# A helical minibinder against a flavin reductase

The most distinctive residue at this site was an arginine, a positive charge sharing the surface with several glutamates and some small hydrophobic patches. It belonged to the target, a flavin reductase from a Rhodospirillaceae bacterium. All structures and binding changes here were computed, not measured.

Target: MSINPRAFRDAMGCFASAVTVISTTTADGQAVGVTVNSFNSVSLEPPLVLFCLRREASNFEHFLASGRFAVNILRRGQDAVSAGFASDGGNFFQTMDSDVSELGNPLIPNTLAMFDCEIEAVHEGGDHVILIGRVSELRHDPDGDPLLYYRGRYSSVGTE

Starting binder: MRGLSRRERRRRRRRRAFRREGRAFKRRLKIIYKIFGKSKKSFRRAYRKARKTFRRRLKRVKKSKNYPKKIRQIAAKLLLKVLRKELRKKKRR

In silico complex, binder last:
């Protein structure tokens, strides 16, 4: 182990990212989600995206068992939503009226963008797995601003 | 072909949906094995059992109005059971 974990996180914090909540449904029909900053595009044809999920995450099994997820790109002002899903096992769906996607994924209301996905592939990534999602539906607000995460702090465009 | 009845069109849509979900279930089982499986023999046995159970339970759903949701729930419950079994084996290492 030659890289200090704190140094790794600090360097990664220089990479400003949009805050996302990845959502799915448990086998019993409960909506669950997890805040991540590892969302990225993969491919246009076929339309693929990815995110990384910690193997020790409380909801790890539910993502794998459902085989589906939605990406909810958070908007400026949704800091509380981010925080509510960021802690291990945190579940902020109780505080909102969520819709359900065509694939059966719970959707966070009033987000900047949404990608509705089936899991296409899963790859090992150390203490995480990499989940590749095939996008079947998407939406965005062309006039909205993102919730950003930069060096451990929330921000948005035009405020820094 | 002209004039498929409403009843015939509904039957075809349902059959296509069931086949699609069957293929998805199979793919998801293989993903679990790829990441968490320890033994090809153990996986093949678990795989066959899970698929047989899934097909049997699907027969009970075929007349349900809410079959897409019910298929997803059946699939998720079976996949969760398989996943937890493989994770338990890994911890015993």
């Amino acid at each position: 182990m030659s890289i200090n974990p704190r140094a790794f996180r600090d360097a990664m914090g220089c990479f400003a990212s949009a805050v996302t909540v990845i959502s799915t449904t448990t086998a019993d029909g409960q909506a669950v989600g997890v805040t991540v900053n590892s969302f990225n595009s993969v491919s246009l044809e076929p339309p693929l995206v990815l995110f990384c999920l910690r193997r020790e995450a409380s909801n790890f099994e539910h993502f794998l068992a459902s085989g589906r997820f939605a990406v909810n790109i958070l908007r400026r002002g949704q800091d509380a939503v981010s925080a509510g899903f960021a802690s291990d096992g945190g579940n902020f769906f109780q505080t909102m009226d969520s819709d359900v996607s065509e694939l059966g994924n719970p959707l966070i209301p009033n987000t900047l963008a949404m990608f509705d996905c089936e899991i296409e592939a899963v790859h090992e990534g150390g203490d995480h797995v990499i989940l590749i999602g095939r996008v079947s539906e998407l939406r965005h607000d062309p006039d909205g601003d993102p919730l950003l995460y930069y060096r451990g702090r929330y921000s948005s465009v035009g405020t820094e | 072909m002209r004039g498929l009845s409403r009843r015939e069109r509904r039957r075809r849509r349902r059959r296509r949906a069931f086949r699609r979900e069957g293929r998805a279930f199979k793919r998801r089982l293989k993903i679990i094995y790829k990441i968490f499986g320890k033994s090809k023999k153990s996986f093949r046995r678990a795989y066959r059992k899970a698929r047989k159970t899934f097909r049997r339970r699907l027969k009970r759903v075929k007349k349900s109005k809410n079959y897409p949701k019910k298929i997803r729930q059946i699939a998720a419950k079976l996949l969760l059971k398989v996943l937890r079994k493989e994770l338990r084996k890994k911890k015993r290492r």

That arginine was target R68. The 93-residue binder met the site with helices 1 and 3. Each mutant was built on and compared with the best design so far, called the reference.

## The hydrophobic contacts and their edges

The thing to know about I31A/F36Y is that it left predicted binding about the same, so the reference stayed. Binder A31 still touched target V122, but Y36 only grazed target F60, whereas F36 had rested on both F60 and L64. Binder R27 also lost its salt bridge to target E118. New hydrogen bonds, from binder R28 to the target G67 backbone and from the binder I35 backbone to target R55, may have compensated.

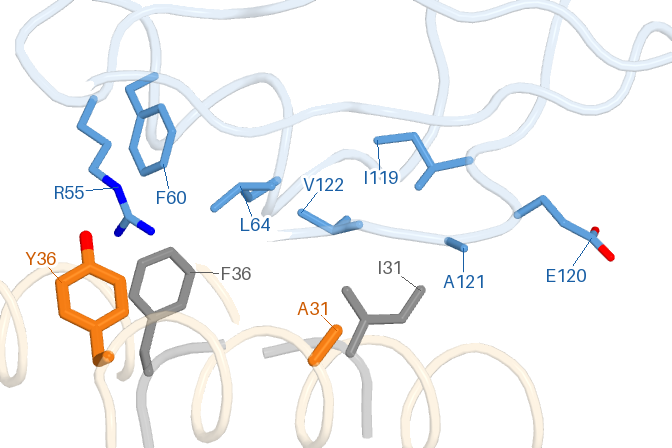
I31A/F36Y near target F60, L64 and V122, with old side chains gray, new ones orange and target residues blue. The close-ups each come from a single predicted structure, whose polar contacts are dashed; the text counts only contacts that most of the models share.

With L80M/L83N, the modelled complex seemed far more loosely bound, and the swaps were dropped. Binder L80 had lain against target E61 and A65, and L83 against E61 and L64. The mutant had no reliable pose. A polar asparagine probably suited this nonpolar packing poorly, though the methionine could also have contributed.

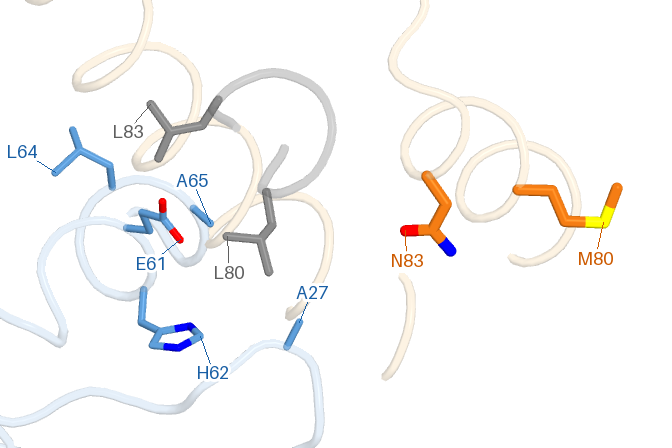
L80M/L83N laid onto the earlier pose, near target E61, L64 and A65.

My reading of R27E/A76S is that it weakened predicted binding, so it was not kept. Binder position 76 still sat against target A27, while E27 gave up the salt bridge to target E118 and found no lasting partner. Placing an acid near another acid was the likelier problem.

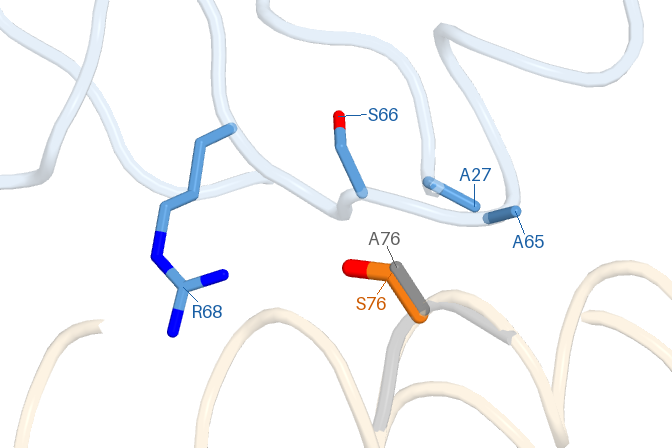
A76S near target A27, A65, S66 and R68.

R27L/L80N was predicted to weaken the interaction severely and was discarded. It removed both the salt bridge to target E118 and the leucine covering target E61 and A65, and no dependable pose emerged. Both mutants that replaced binder L80 had fared badly, suggesting that it mattered, but neither changed it alone.

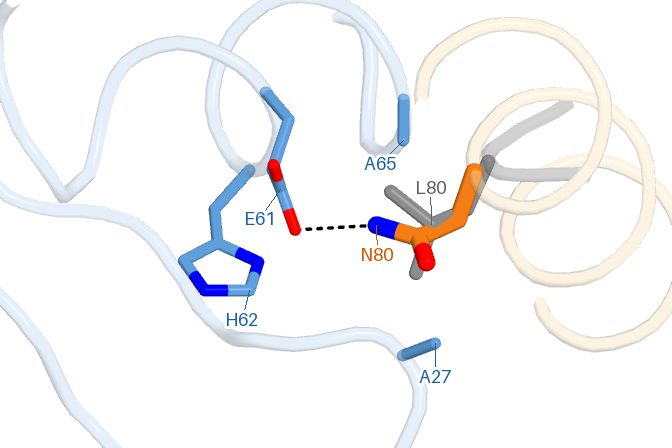
L80N near target E61 and A65.

With L58M/L79A, the complex seemed more tightly bound in the prediction, and this became the reference. Binder position 58, on helix 2, had no steady target contact before or after. A79 touched target A65 as the leucine had, and its smaller size may have let the helices settle differently. Binder E21 gained a salt bridge to target R68, and binder R28 now packed against target A65 and hydrogen-bonded to its backbone. The bridge from binder R27 to target E118 was lost, so it was apparently dispensable here.

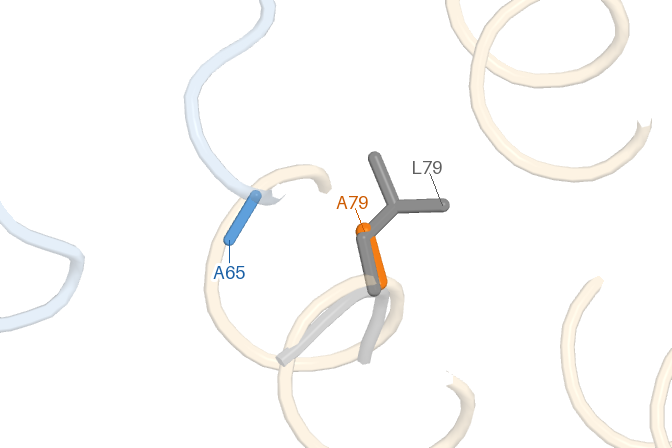
L79A beside target A65.

## Around target R68, A27 and E118

My take on R72Y/K77L is that it weakened predicted binding greatly, so the reference stood. Despite sitting near a like charge, binder R72 had packed against target R68 and L103 and hydrogen-bonded to the L103 backbone. Y72 kept only the R68 contact, and L77 barely reached target A27, where the lysine had rested. Relieving the repulsion apparently did not pay for those losses.

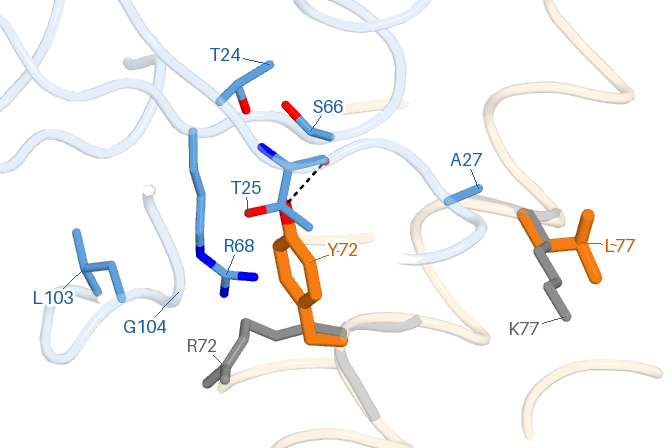
R72Y/K77L near target A27, R68 and L103.

The main point about F36L/A76R is that it sharply weakened the computed interaction and was set aside. No trustworthy pose came out. Leucine may have covered target F60 and L64 less well than the ring did, or arginine may have crowded the spot where binder A76 met target A27, close to the positive target R68.

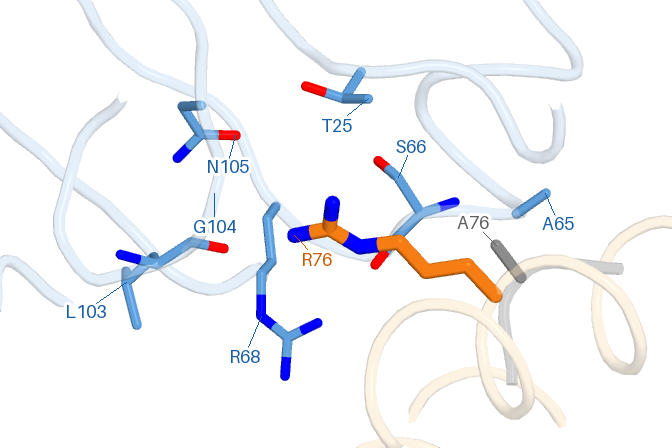
A76R laid onto the earlier pose, near target A65, S66, R68 and L103.

With F18A/A24S, the modelled complex seemed more tightly bound, and it took over as the reference, carrying L58M/L79A along. Binder position 18 had no steady target contact either way, and position 24 merely went from brushing target E118 to brushing R68. The gains lay further along helix 1: binder R27 recovered its bridge to target E118 and packed against E120, and binder I31 reached target A121. The helix may have shifted, but the swapped residues' own contacts did not explain the result.

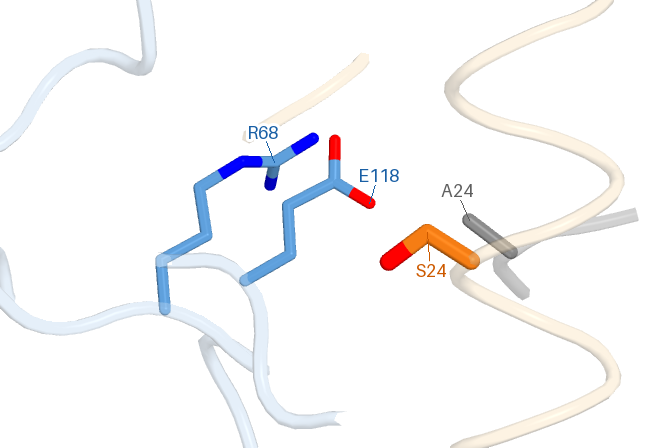
A24S near target R68 and E118.

## The target strand from E118 to E124

I read I35L/R55K as leaving predicted binding essentially unchanged, and it was not adopted. Binder I35 had spanned target V122, H123 and E124, while leucine touched only V122. Binder position 55 stayed without a steady partner. The H123 and E124 contacts therefore seemed to add little.

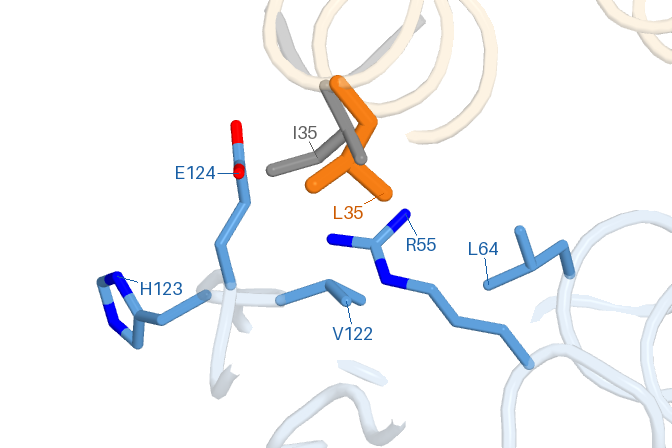
I35L near target V122, H123 and E124.

R20Y/I31F weakened the predicted interaction, so the reference held. Binder R20 had formed a salt bridge with target E118, which tyrosine replaced with packing and a hydrogen bond, and binder S24 also bonded to E118. F31 spread beyond target A121 and V122 onto I119 and E120, but binder R27 lost target E120 and binder I35 lost target H123 and E124. The ring may have displaced its neighbours, or the lost charge pair may have outweighed the new contacts.

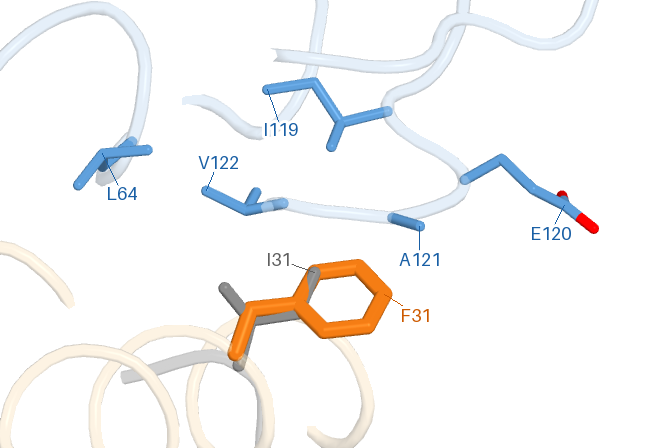
I31F against target I119, E120, A121 and V122.

With I35V/K90R, the modelled complex seemed just as tightly bound, and the reference was retained. Binder V35 kept target V122 and E124 but lost H123. Binder R90 gained a salt bridge to target E124 while remaining near the positive target R55, which may have limited any benefit. Position 35 again appeared to tolerate a different aliphatic side chain.

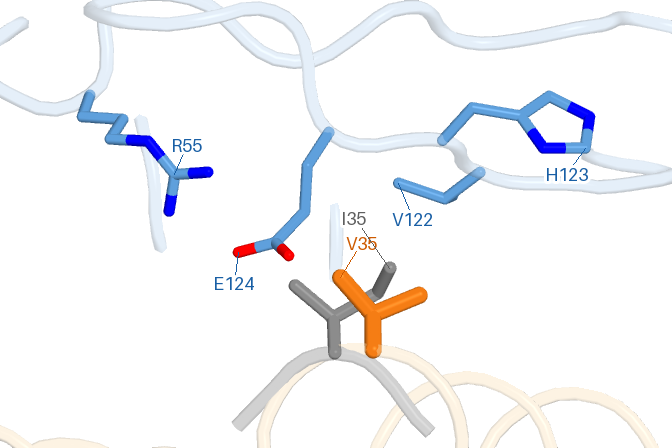
I35V near target V122, H123 and E124.

## The target helix ending at S66 and its neighbours

My summary of R20Q/R28E is that it weakened predicted binding drastically, and it went no further. The mutant had no credible pose. Besides the bridge from binder R20 to target E118, it removed binder R28, which had packed against target S66 and G67 and hydrogen-bonded to the backbone of A65 and S66. Glutamate might look attractive near target R68, but it cannot donate hydrogen bonds to backbone carbonyls, a plausible part of the loss.

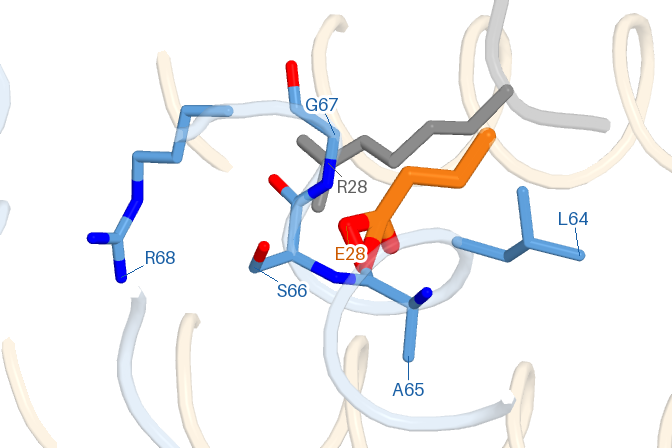
R28E near target A65, S66, G67 and R68.

What stood out about K77N/A79G was a large predicted weakening, so it was dropped. Binder N77 still touched target A27 and even hydrogen-bonded to its backbone, but G79 lost target A65. Helix 1 gained a contact with target L64 while losing those with E120, A121 and H123. Leucine and alanine at binder position 79 had both reached target A65, whereas glycine has no side chain to offer and may also have destabilized the helix.

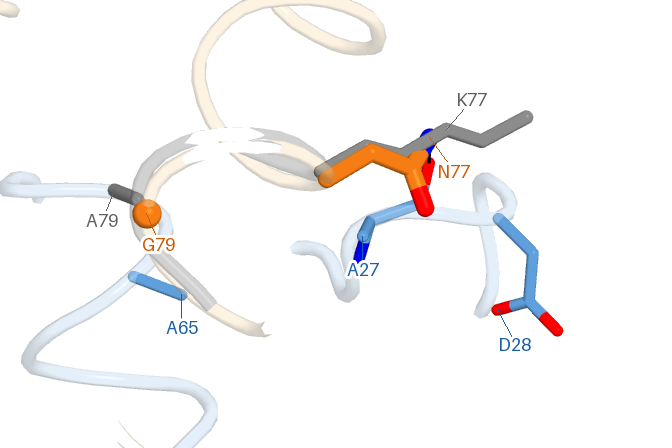
K77N/A79G near target A27, D28 and A65.

With E21R/A75L, the complex seemed far more loosely bound in the model, and the reference stayed. No convincing pose was found. The charge reversal at binder position 21 presumably turned a salt bridge with target R68 into repulsion. Binder A75 had only skimmed target A65, so the contacts said little about the leucine's share.

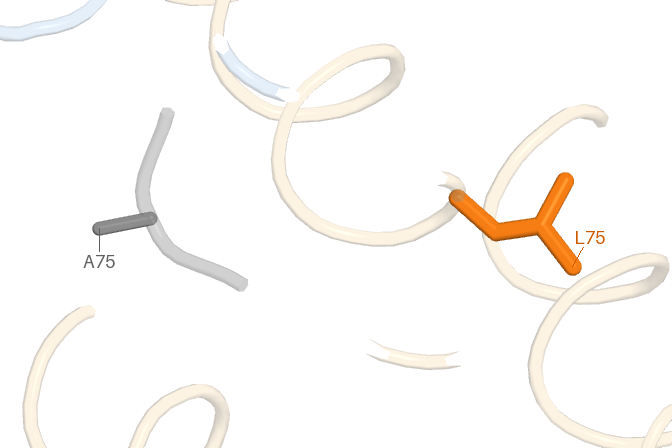
A75L laid onto the earlier pose, with no target residue close enough to be drawn.

My assessment of R27Y/Q73T is that it weakened predicted binding a great deal, and it too was set aside, with no reliable pose. Binder R27 had paired with target E118 and lain against E120, while binder Q73 had just brushed target A27 and G29. Since the bridge had vanished earlier without evident harm, its loss alone was a thin explanation. Tyrosine's bulk or threonine's poor fit in a helix may have mattered.

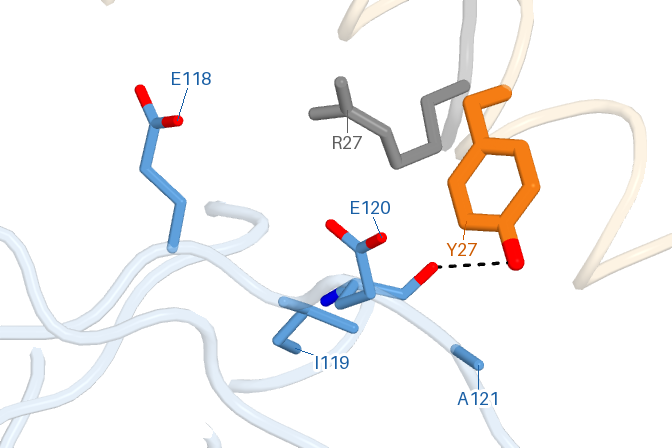
R27Y near target E118, I119, E120 and A121.

R72H/A76G weakened the computed interaction and was not kept. Binder H72 touched target S66 and R68 but, like the earlier tyrosine, missed L103. G76 only grazed target A27 and A65, and binder I35 lost target H123 and E124. Charge crowding around target R68 eased, but the lost packing and a glycine in the helix probably cost more.

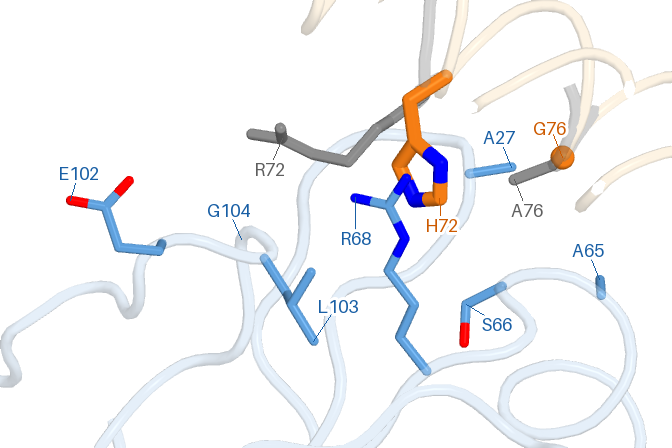
R72H/A76G near target A27, S66, R68 and L103.

## What the target wanted

The best design combined L58M/L79A with F18A/A24S. It had a confidently modelled interface and was predicted to bind far better than the start.

Final binder: MRGLSRRERRRRRRRRAARREGRSFKRRLKIIYKIFGKSKKSFRRAYRKARKTFRRRMKRVKKSKNYPKKIRQIAAKLALKVLRKELRKKKRR

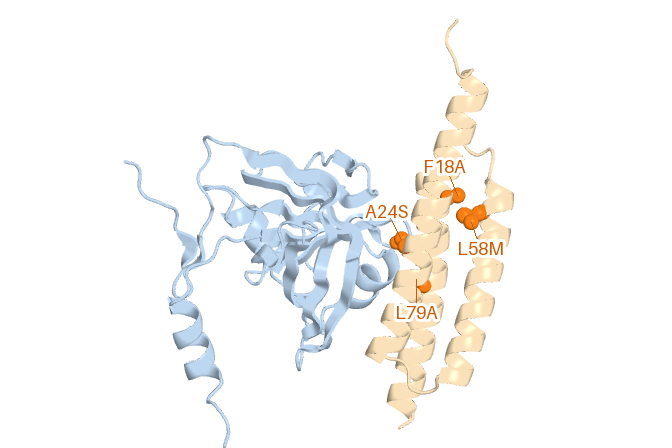
The final complex, with the target pale blue, the binder pale orange and side chains that differ from the start as orange spheres.

Every mutant carried paired swaps, so the preferences at single positions are inferences. On binder helix 1, the predictions favored arginines at 20 and 27 facing target E118, a glutamate at 21 facing target R68, and an arginine at 28 bonding to the backbone of target A65 and S66. Aliphatic side chains at binder 31 and 35 suited target V122, with some latitude in size. Binder F36 covered target F60 and L64, although a mutant with tyrosine there held level.

On binder helix 3, the predictions favored leucines at 80 and 83 over target E61, L64 and A65, alanines at 76 and 79, and the long R72 reaching target L103. Binder K77 rested on target A27, while binder R84 and L87, never varied, contacted target E61.

The predictions argued against reversing the helix 1 charges, putting asparagine in the leucine patch, placing glycine in helix 3, or adding bulk at binder 31 or 76. They also gave no support to replacing binder R28 or R72 just because each sat near target R68.